Side-chain swaps in a minibinder against a Pontibacter DUF5655 domain-containing protein

Target sequence: MADKTDDAIIEFFKGRESLLKLFRLLRQVIERNYSPEIKVSKTQISFGERYKYIWVWLPQMWVVKRPEGSLALTIVTGEKLSSDRIVESVQPKKGYWTHHMIIENEKGIDDQIEDLIKKSYDFYIERLGNNKQQRAKKKTSR

Starting binder, 66 residues: NEWFKILKGLPPEHLALIFAFIMLVEQDDVSPEDVIEAIKKQPLSPEEREKLIKFMKAFFKEEKEQ

Folding the sequences together gives this model.
Amino acid sequence: MADKTDDAIIEFFKGRESLLKLFRLLRQVIERNYSPEIKVSKTQISFGERYKYIWVWLPQMWVVKRPEGSLALTIVTGEKLSSDRIVESVQPKKGYWTHHMIIENEKGIDDQIEDLIKKSYDFYIERLGNNKQQRAKKKTSR
Amino acid sequence: NEWFKILKGLPPEHLALIFAFIMLVEQDDVSPEDVIEAIKKQPLSPEEREKLIKFMKAFFKEEKEQ
Repeated sequence: MADKTDDAIIEFFKGRESLLKLFRLLRQVIERNYSPEIKVSKTQISFGERYKYIWVWLPQMWVVKRPEGSLALTIVTGEKLSSDRIVESVQPKKGYWTHHMIIENEKGIDDQIEDLIKKSYDFYIERLGNNKQQRAKKKTSR
Repeated sequence: NEWFKILKGLPPEHLALIFAFIMLVEQDDVSPEDVIEAIKKQPLSPEEREKLIKFMKAFFKEEKEQ
């Protein structure tokens, strides 16, 4: 399982070795504080447990012939955040804000990014607790 | 910002919405059909809205065919 995930990560970054190196550094930083499952799809690498709380994208995958670029990092919170590291925030549905960040190099993985990731993890924990309470109420409701 | 240019010059708000909707569909929080309806509620011009809907429909169709 871990070997297949690592192979999928390598394939995701095929032709983009500097971004693979940057991703591995970001992964190491994430895994120091959290124990996520990592899943690789055609368009994204996600980190999560019951729910996801970190997403990594390669915007250049949507625009052909640009193998160099940045990592796109996305987190989720229940309210809009303000930070000079966030390049865009949107609310795709009520109670759900996504915040988009760009990481161009190793210096971009700093305390600000780690703090923002923690806010997404805190939101995941909050959602996990709320969901359990709602399910428990439904089981006992008559 | 440089990643905006990578995505064919889309404004950063559009790119963020694309990512957010993809994330929600992959978590089974919304259906692809729900995304189309949600785009209609975004603060977008009619032209921007049509472009985003067309993109998301093409994206979800490609995901089914992989």

The site on the DUF5655 protein spanned several strands and their flanking loops. Binder helix 2 lay across it, with Phe19 on target Trp57, Met23 on target Trp55, Trp57 and Thr74, and Ala20 on target Pro92 and Thr98. From helix 1, binder Leu7 reached target Trp62.

All structures and changes in binding described here were computed, not measured. Each mutant was built from and compared with the baseline, the best design up to that point.

1. Ile6 to Phe, in helix 1 of the binder, was predicted to leave binding about as it was. Neither side chain made lasting contact with the target, and the swap was not kept.

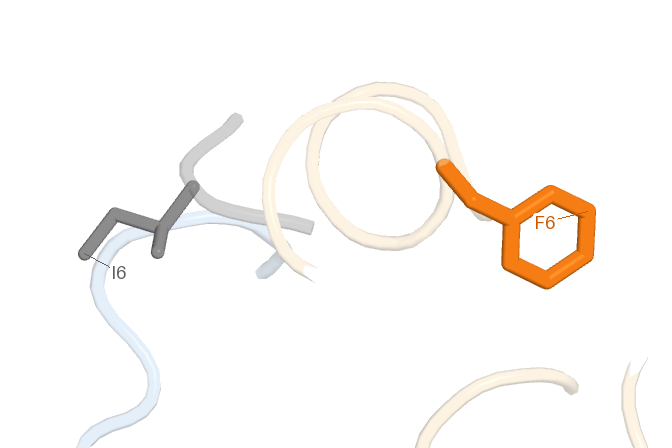
Ile6 to Phe, with the old side chain gray and the new one orange; target residues, blue in close-ups, are too distant to appear. In every panel, a dashed line is a polar contact in that particular model; only those that persist from model to model count as bonds in the text.

2. Lys8 to Leu, in helix 1, had no appreciable effect on predicted binding. Neither residue steadily engaged the target. Binder Leu15 and Gln27 gained contacts with target Pro59 and Trp55, respectively, but the baseline stood.

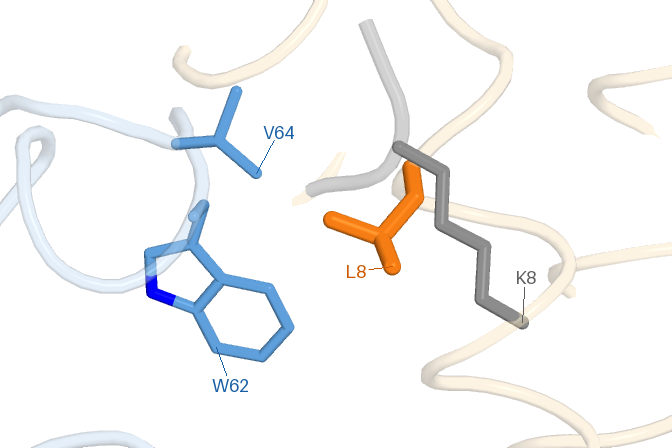
Lys8 to Leu, with target Trp62 and Val64.

3. When Ala20 to Tyr was introduced in helix 2, the computed verdict was severe impairment. Alanine had fitted against target Pro92 and Thr98, whereas the mutant could not be placed reliably. The space was probably too tight for an aromatic ring.

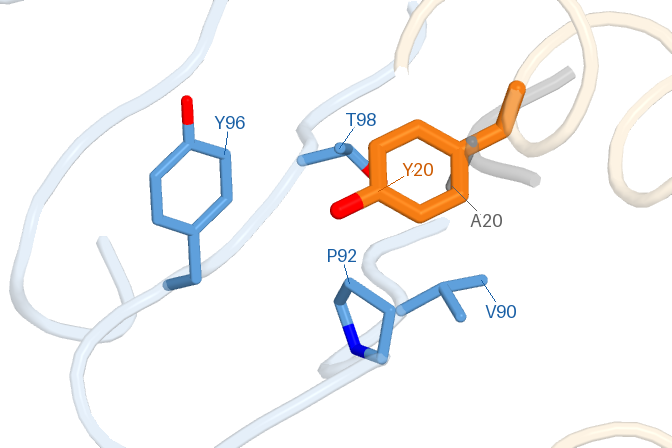
Ala20 to Tyr, with target Val90, Pro92, Tyr96 and Thr98.

4. Against the baseline, Phe19 to Met with Asp29 to Tyr was predicted roughly to tie. Binder Met19 still covered target Trp57 and also reached Trp62. In the loop after helix 2, Tyr29 traded a salt bridge to target Arg127 for a hydrogen bond, and rested against target Tyr51, Tyr96 and Arg127. The added packing brought no net benefit, and neither swap was kept.

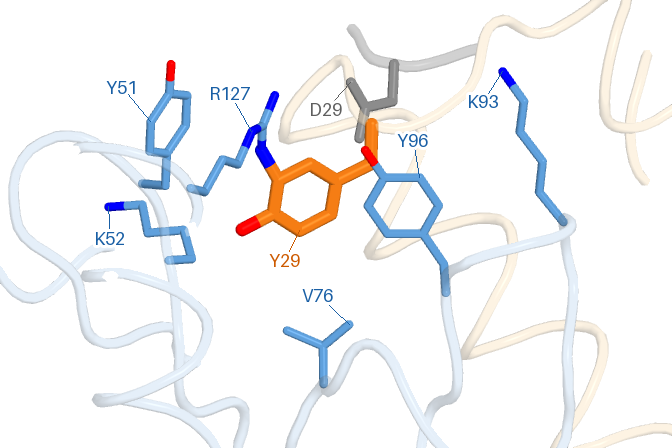
Asp29 to Tyr, with target Tyr51, Tyr96 and Arg127.

5. Leu7 to Ala in binder helix 1, with Phe59 to Tyr in helix 4, left modelled binding essentially unchanged. Ala7 still met target Trp62, while Tyr59 grazed target Thr43 where phenylalanine had lacked a steady partner. A paired tie could conceal opposing effects. Both swaps were dropped.

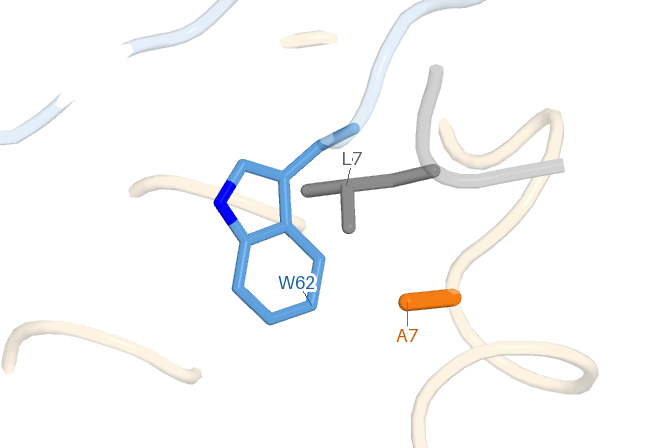
Leu7 to Ala, with target Trp62.

6. Ile22 to Glu in helix 2, with Phe59 to Gln, greatly weakened predicted binding, leaving no dependable model of the complex. The old contacts explained little, as binder Ile22 had only brushed target Gln44 and Phe59 had no stable contact. Making both hydrophobic residues polar may have disturbed the binder's own packing.

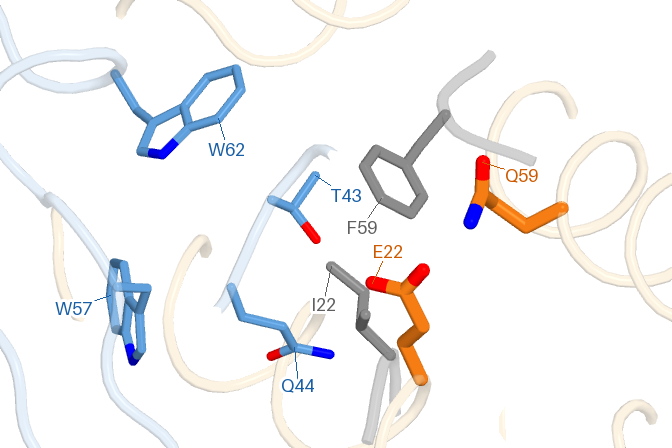
Ile22 to Glu and Phe59 to Gln, with target Thr43, Gln44, Trp57 and Trp62.

7. When Ile22 to Val and Asp28 to Pro were introduced, the computed verdict was improvement. Binder Val22 only skimmed target Thr43 and Gln44, but Pro28 brought a previously unengaged loop position against target Arg50 and Tyr51. The binder shifted, setting its Trp3, Pro12 and Leu15 on target Lys42, Val63 and Pro59, respectively. Binder Glu13 escaped the like charge of target Glu88, while binder Asp29 lost its salt bridge. Proline may have stiffened the loop, although neither swap was tested alone. Both entered the baseline.

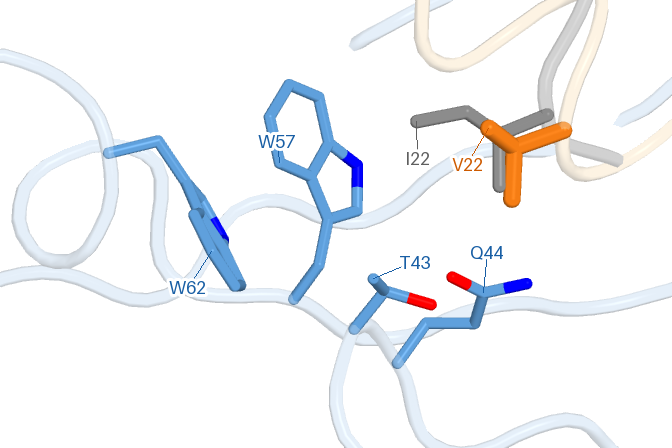
Ile22 to Val, with target Thr43, Gln44, Trp57 and Trp62.

8. Against the new baseline, Pro12 to Asp in helix 2, with Pro28 to Phe, was predicted to lose heavily. Binder Pro12 had rested on target Val63, and Pro28 on target Arg50 and Tyr51. The mutant's placement was uncertain, perhaps because those contacts or the prolines' backbone restraint had been lost.

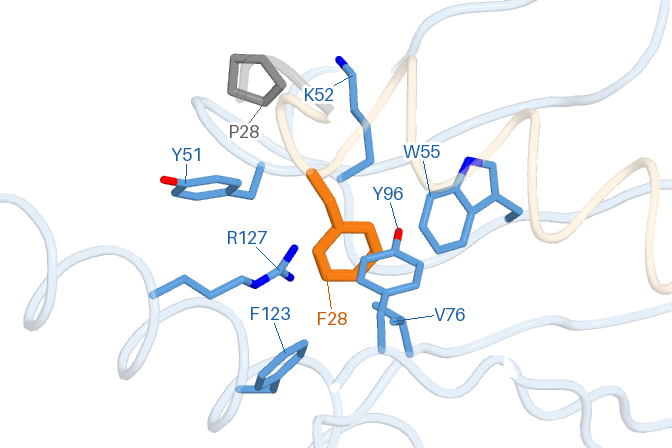
Pro28 to Phe, overlaid on the earlier pose, with target Tyr51, Lys52, Trp55 and Tyr96.

9. Phe19 to Leu, in helix 2 of the binder, was predicted to weaken binding. Leucine retained target Trp57 and Trp62 but no longer reached Thr43. Binder Trp3, Phe4 and Leu15 also lost contacts. Leucine's smaller, branched side chain probably matched this aromatic patch less well than a flat ring.

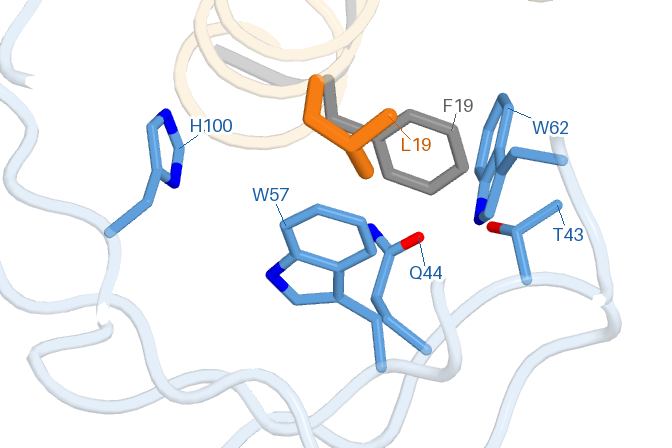
Phe19 to Leu, with target Thr43, Trp57 and Trp62.

10. Phe4 to Trp in helix 1, with Pro28 to Ala, sharply reduced predicted binding. Binder Phe4 had lain on target Trp62, and Pro28 on target Arg50 and Tyr51, but no trustworthy arrangement emerged for the mutant. Crowding by the larger ring or a looser loop could have been responsible.

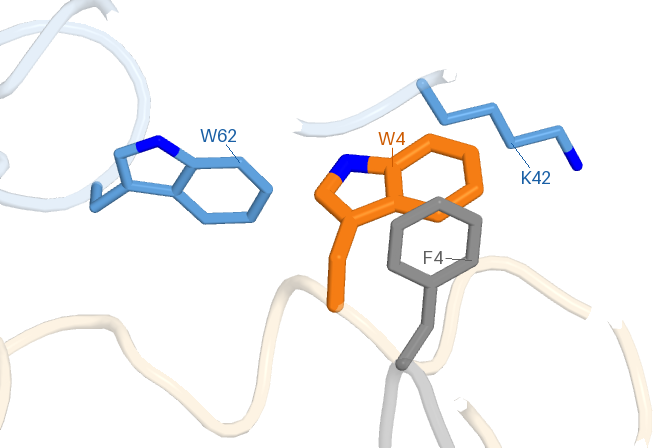
Phe4 to Trp, with target Lys42 and Trp62.

11. When Ala16 to Gly and Glu26 to Asp were introduced in helix 2, predicted binding improved. Alanine had leaned on target Glu88 and His100, whereas glycine hydrogen-bonded to that histidine through its backbone. Binder Asp26 kept the hydrogen bond to target Trp55, gave up the one to Gln44, and added a salt bridge to target Lys39 and packing against Lys52. The shorter side chains may have let the helix sit closer. Both swaps were carried forward.

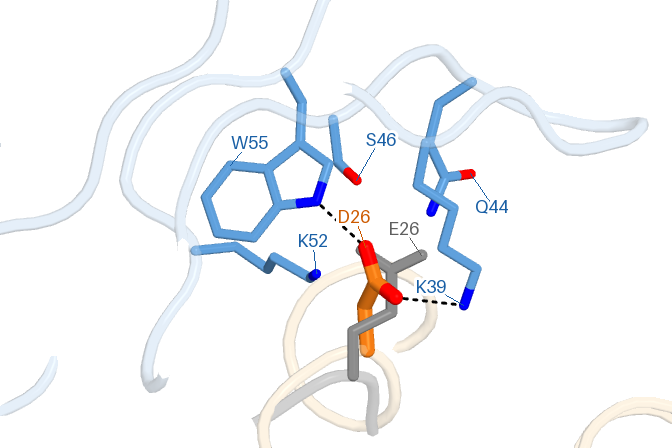
Glu26 to Asp, with target Lys39, Gln44, Lys52 and Trp55.

12. Against that baseline, Met23 to Ala lost on predicted binding. Methionine had spanned target Trp55, Trp57 and Thr74, while alanine reached only Trp55. This strand surface appeared to need a long nonpolar side chain to cover it.

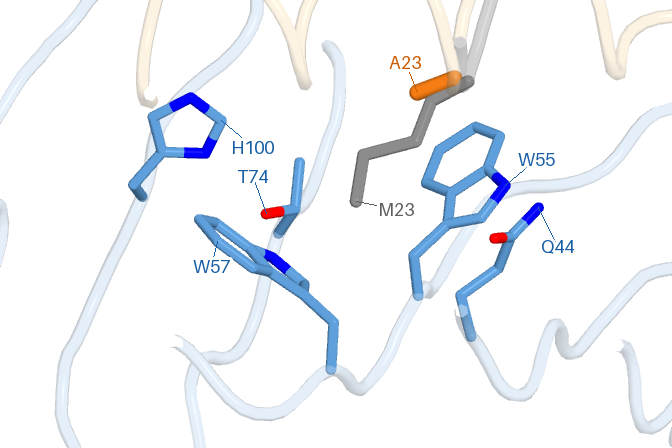
Met23 to Ala, with target Trp55, Trp57 and Thr74.

13. Ala20 to Leu and Met23 to Thr, both in binder helix 2, weakened modelled binding. Leucine spread over target Glu88 through Val90 and Thr98 through His100, but threonine fell short of target Trp57, and binder Gly16 lost its backbone hydrogen bond. The broader packing apparently did not offset these losses, though the cost could not be assigned to either swap.

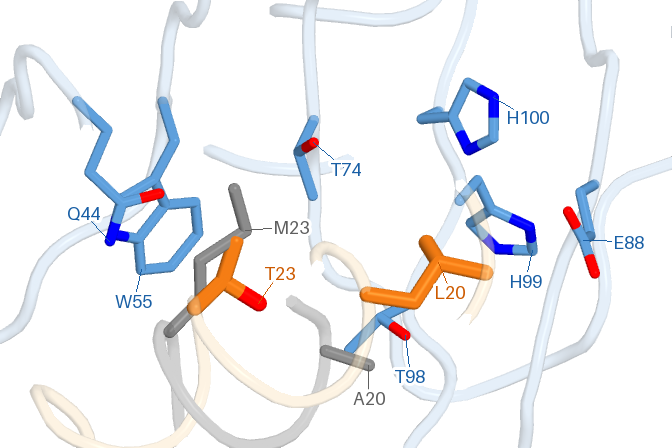
Ala20 to Leu and Met23 to Thr, with target Trp55, Thr74, Glu88, Thr98 and His100.

14. Phe59 to Tyr, alone this time, improved predicted binding. Phenylalanine had scarcely reached target Thr43 from helix 4, whereas tyrosine lay against it and formed a hydrogen bond, plausibly through its added hydroxyl. Binder Glu63 replaced Glu62 as the salt-bridge partner of target Lys42, and binder Asp26 lost its bridge to target Lys39. This mutant became the baseline.

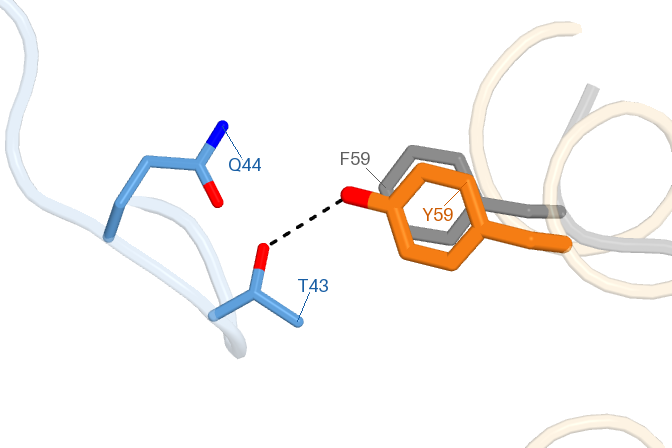
Phe59 to Tyr, with target Thr43 and Gln44.

15. When Leu7 to Ala and Pro12 to Asp were introduced, the computed verdict was impairment. Binder Asp12 stayed on target Val63 and formed a salt bridge with Arg66, but binder Ala7 almost lost touch with target Trp62. Bridges from binder Asp29 and Glu63 to target Arg50 and Lys42 also disappeared. These losses may have outweighed the new charge pair.

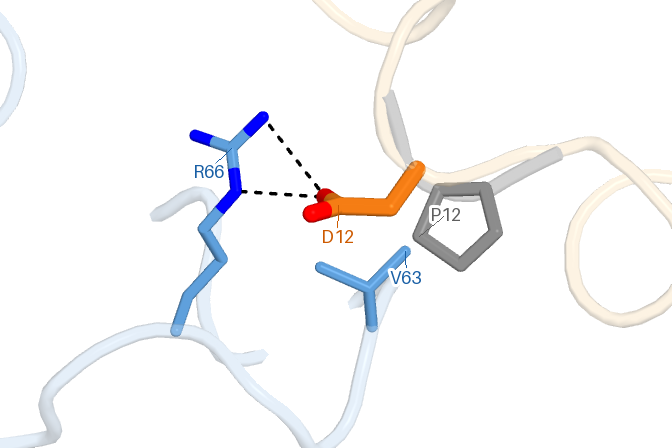
Pro12 to Asp, with target Val63 and Arg66.

16. Against the baseline, Leu15 to Lys in helix 2, with Ala38 to His in helix 3, was predicted to lose. Histidine settled on target Pro92 and Lys93, where alanine had only grazed the proline. Lysine retained leucine's contacts with target Pro59 and Val63 but lost Trp57 and Trp62, suggesting that a charge suited this hydrophobic patch poorly.

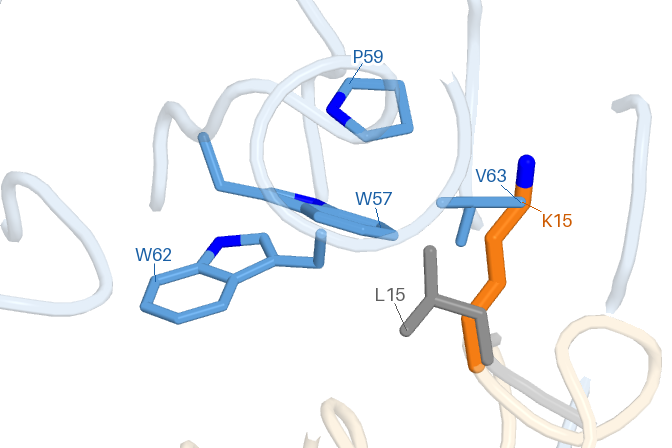
Leu15 to Lys, with target Trp57, Pro59, Trp62 and Val63.

17. Leu24 to Gln in binder helix 2, with Val30 to Asp in the following loop, weakened predicted binding severely. Leucine had lain against target Lys93 and Tyr96, while glutamine met Pro92 instead. Aspartate formed a salt bridge with target Lys93, where valine had lacked a steady contact. Lost nonpolar packing and the cost of stripping water from polar groups may both have contributed.

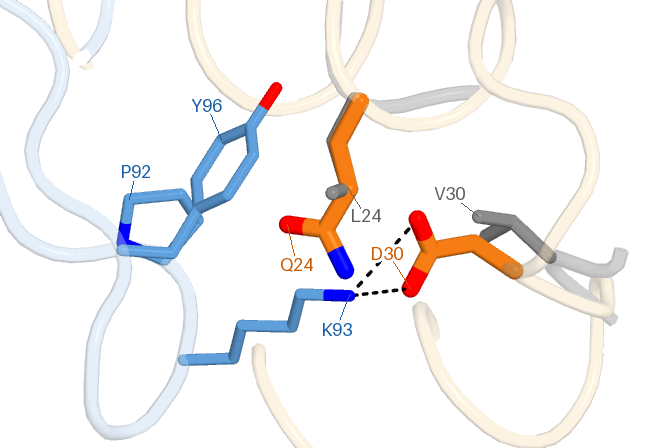
Leu24 to Gln and Val30 to Asp, with target Pro92, Lys93 and Tyr96.

18. Leu15 to Lys with Met23 to Ala greatly reduced predicted binding. The binder moved, and its Lys15 touched target Met61 and Trp62, abandoning Trp57, Pro59 and Val63. Binder Ala23 reached only target Trp55, and binder Trp3 and Phe4 left target Trp62. Met23 to Ala alone had cost less on an earlier baseline, suggesting that the lysine added to the damage.

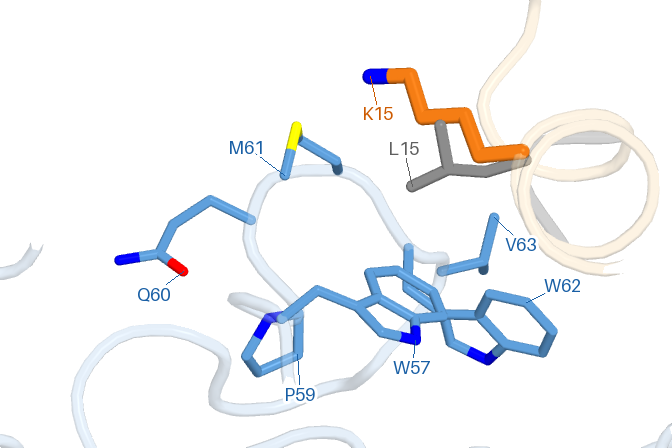
Leu15 to Lys, with target Trp57, Pro59, Met61, Trp62 and Val63.

The best design was mutant 14, which carried Ala16 to Gly, Ile22 to Val, Glu26 to Asp, Asp28 to Pro and Phe59 to Tyr. Its interface was modelled with confidence, and its predicted binding was far better than that of the starting binder.

Final binder sequence: NEWFKILKGLPPEHLGLIFAFVMLVDQPDVSPEDVIEAIKKQPLSPEEREKLIKFMKAYFKEEKEQ

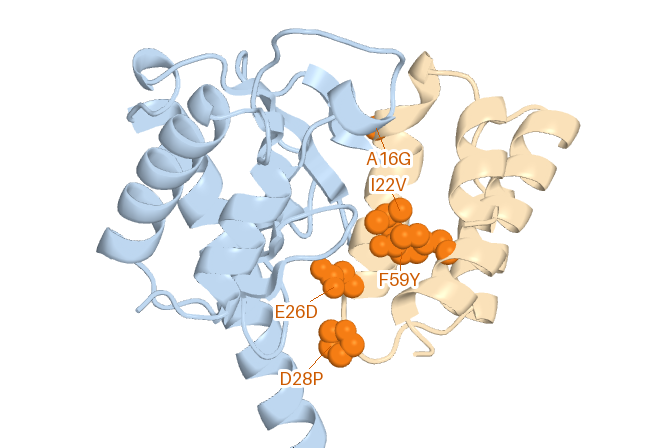
The final complex, with the target pale blue, the binder pale orange and the changed side chains as orange spheres.

The predictions favored a hydrophobic face on binder helix 2: leucine at 15 and phenylalanine at 19 against target Trp57 and Trp62, a long methionine at 23 across target Trp55, Trp57 and Thr74, and leucine at 24 beside target Lys93 and Tyr96. Methionine at 19 was tolerated in one pairing. Binder Trp3, Phe4 and Leu7 extended this face around target Trp62, while small residues suited positions 16 and 20, opposite target His100 and Thr98.

At the edges, the models favored binder Tyr59 hydrogen-bonding to target Thr43, Asp26 to target Trp55, and Pro28 resting on target Arg50 and Tyr51. Of the retained swaps, only the tyrosine was tested alone. The predictions argued against bulk at binder position 20, leucine at 19 and shorter side chains at 23. With the lesser certainty of paired swaps, they also disfavored removing either proline at 12 or 28, and exchanging hydrophobic residues at 15, 22, 24 or 59 for charged or amide side chains.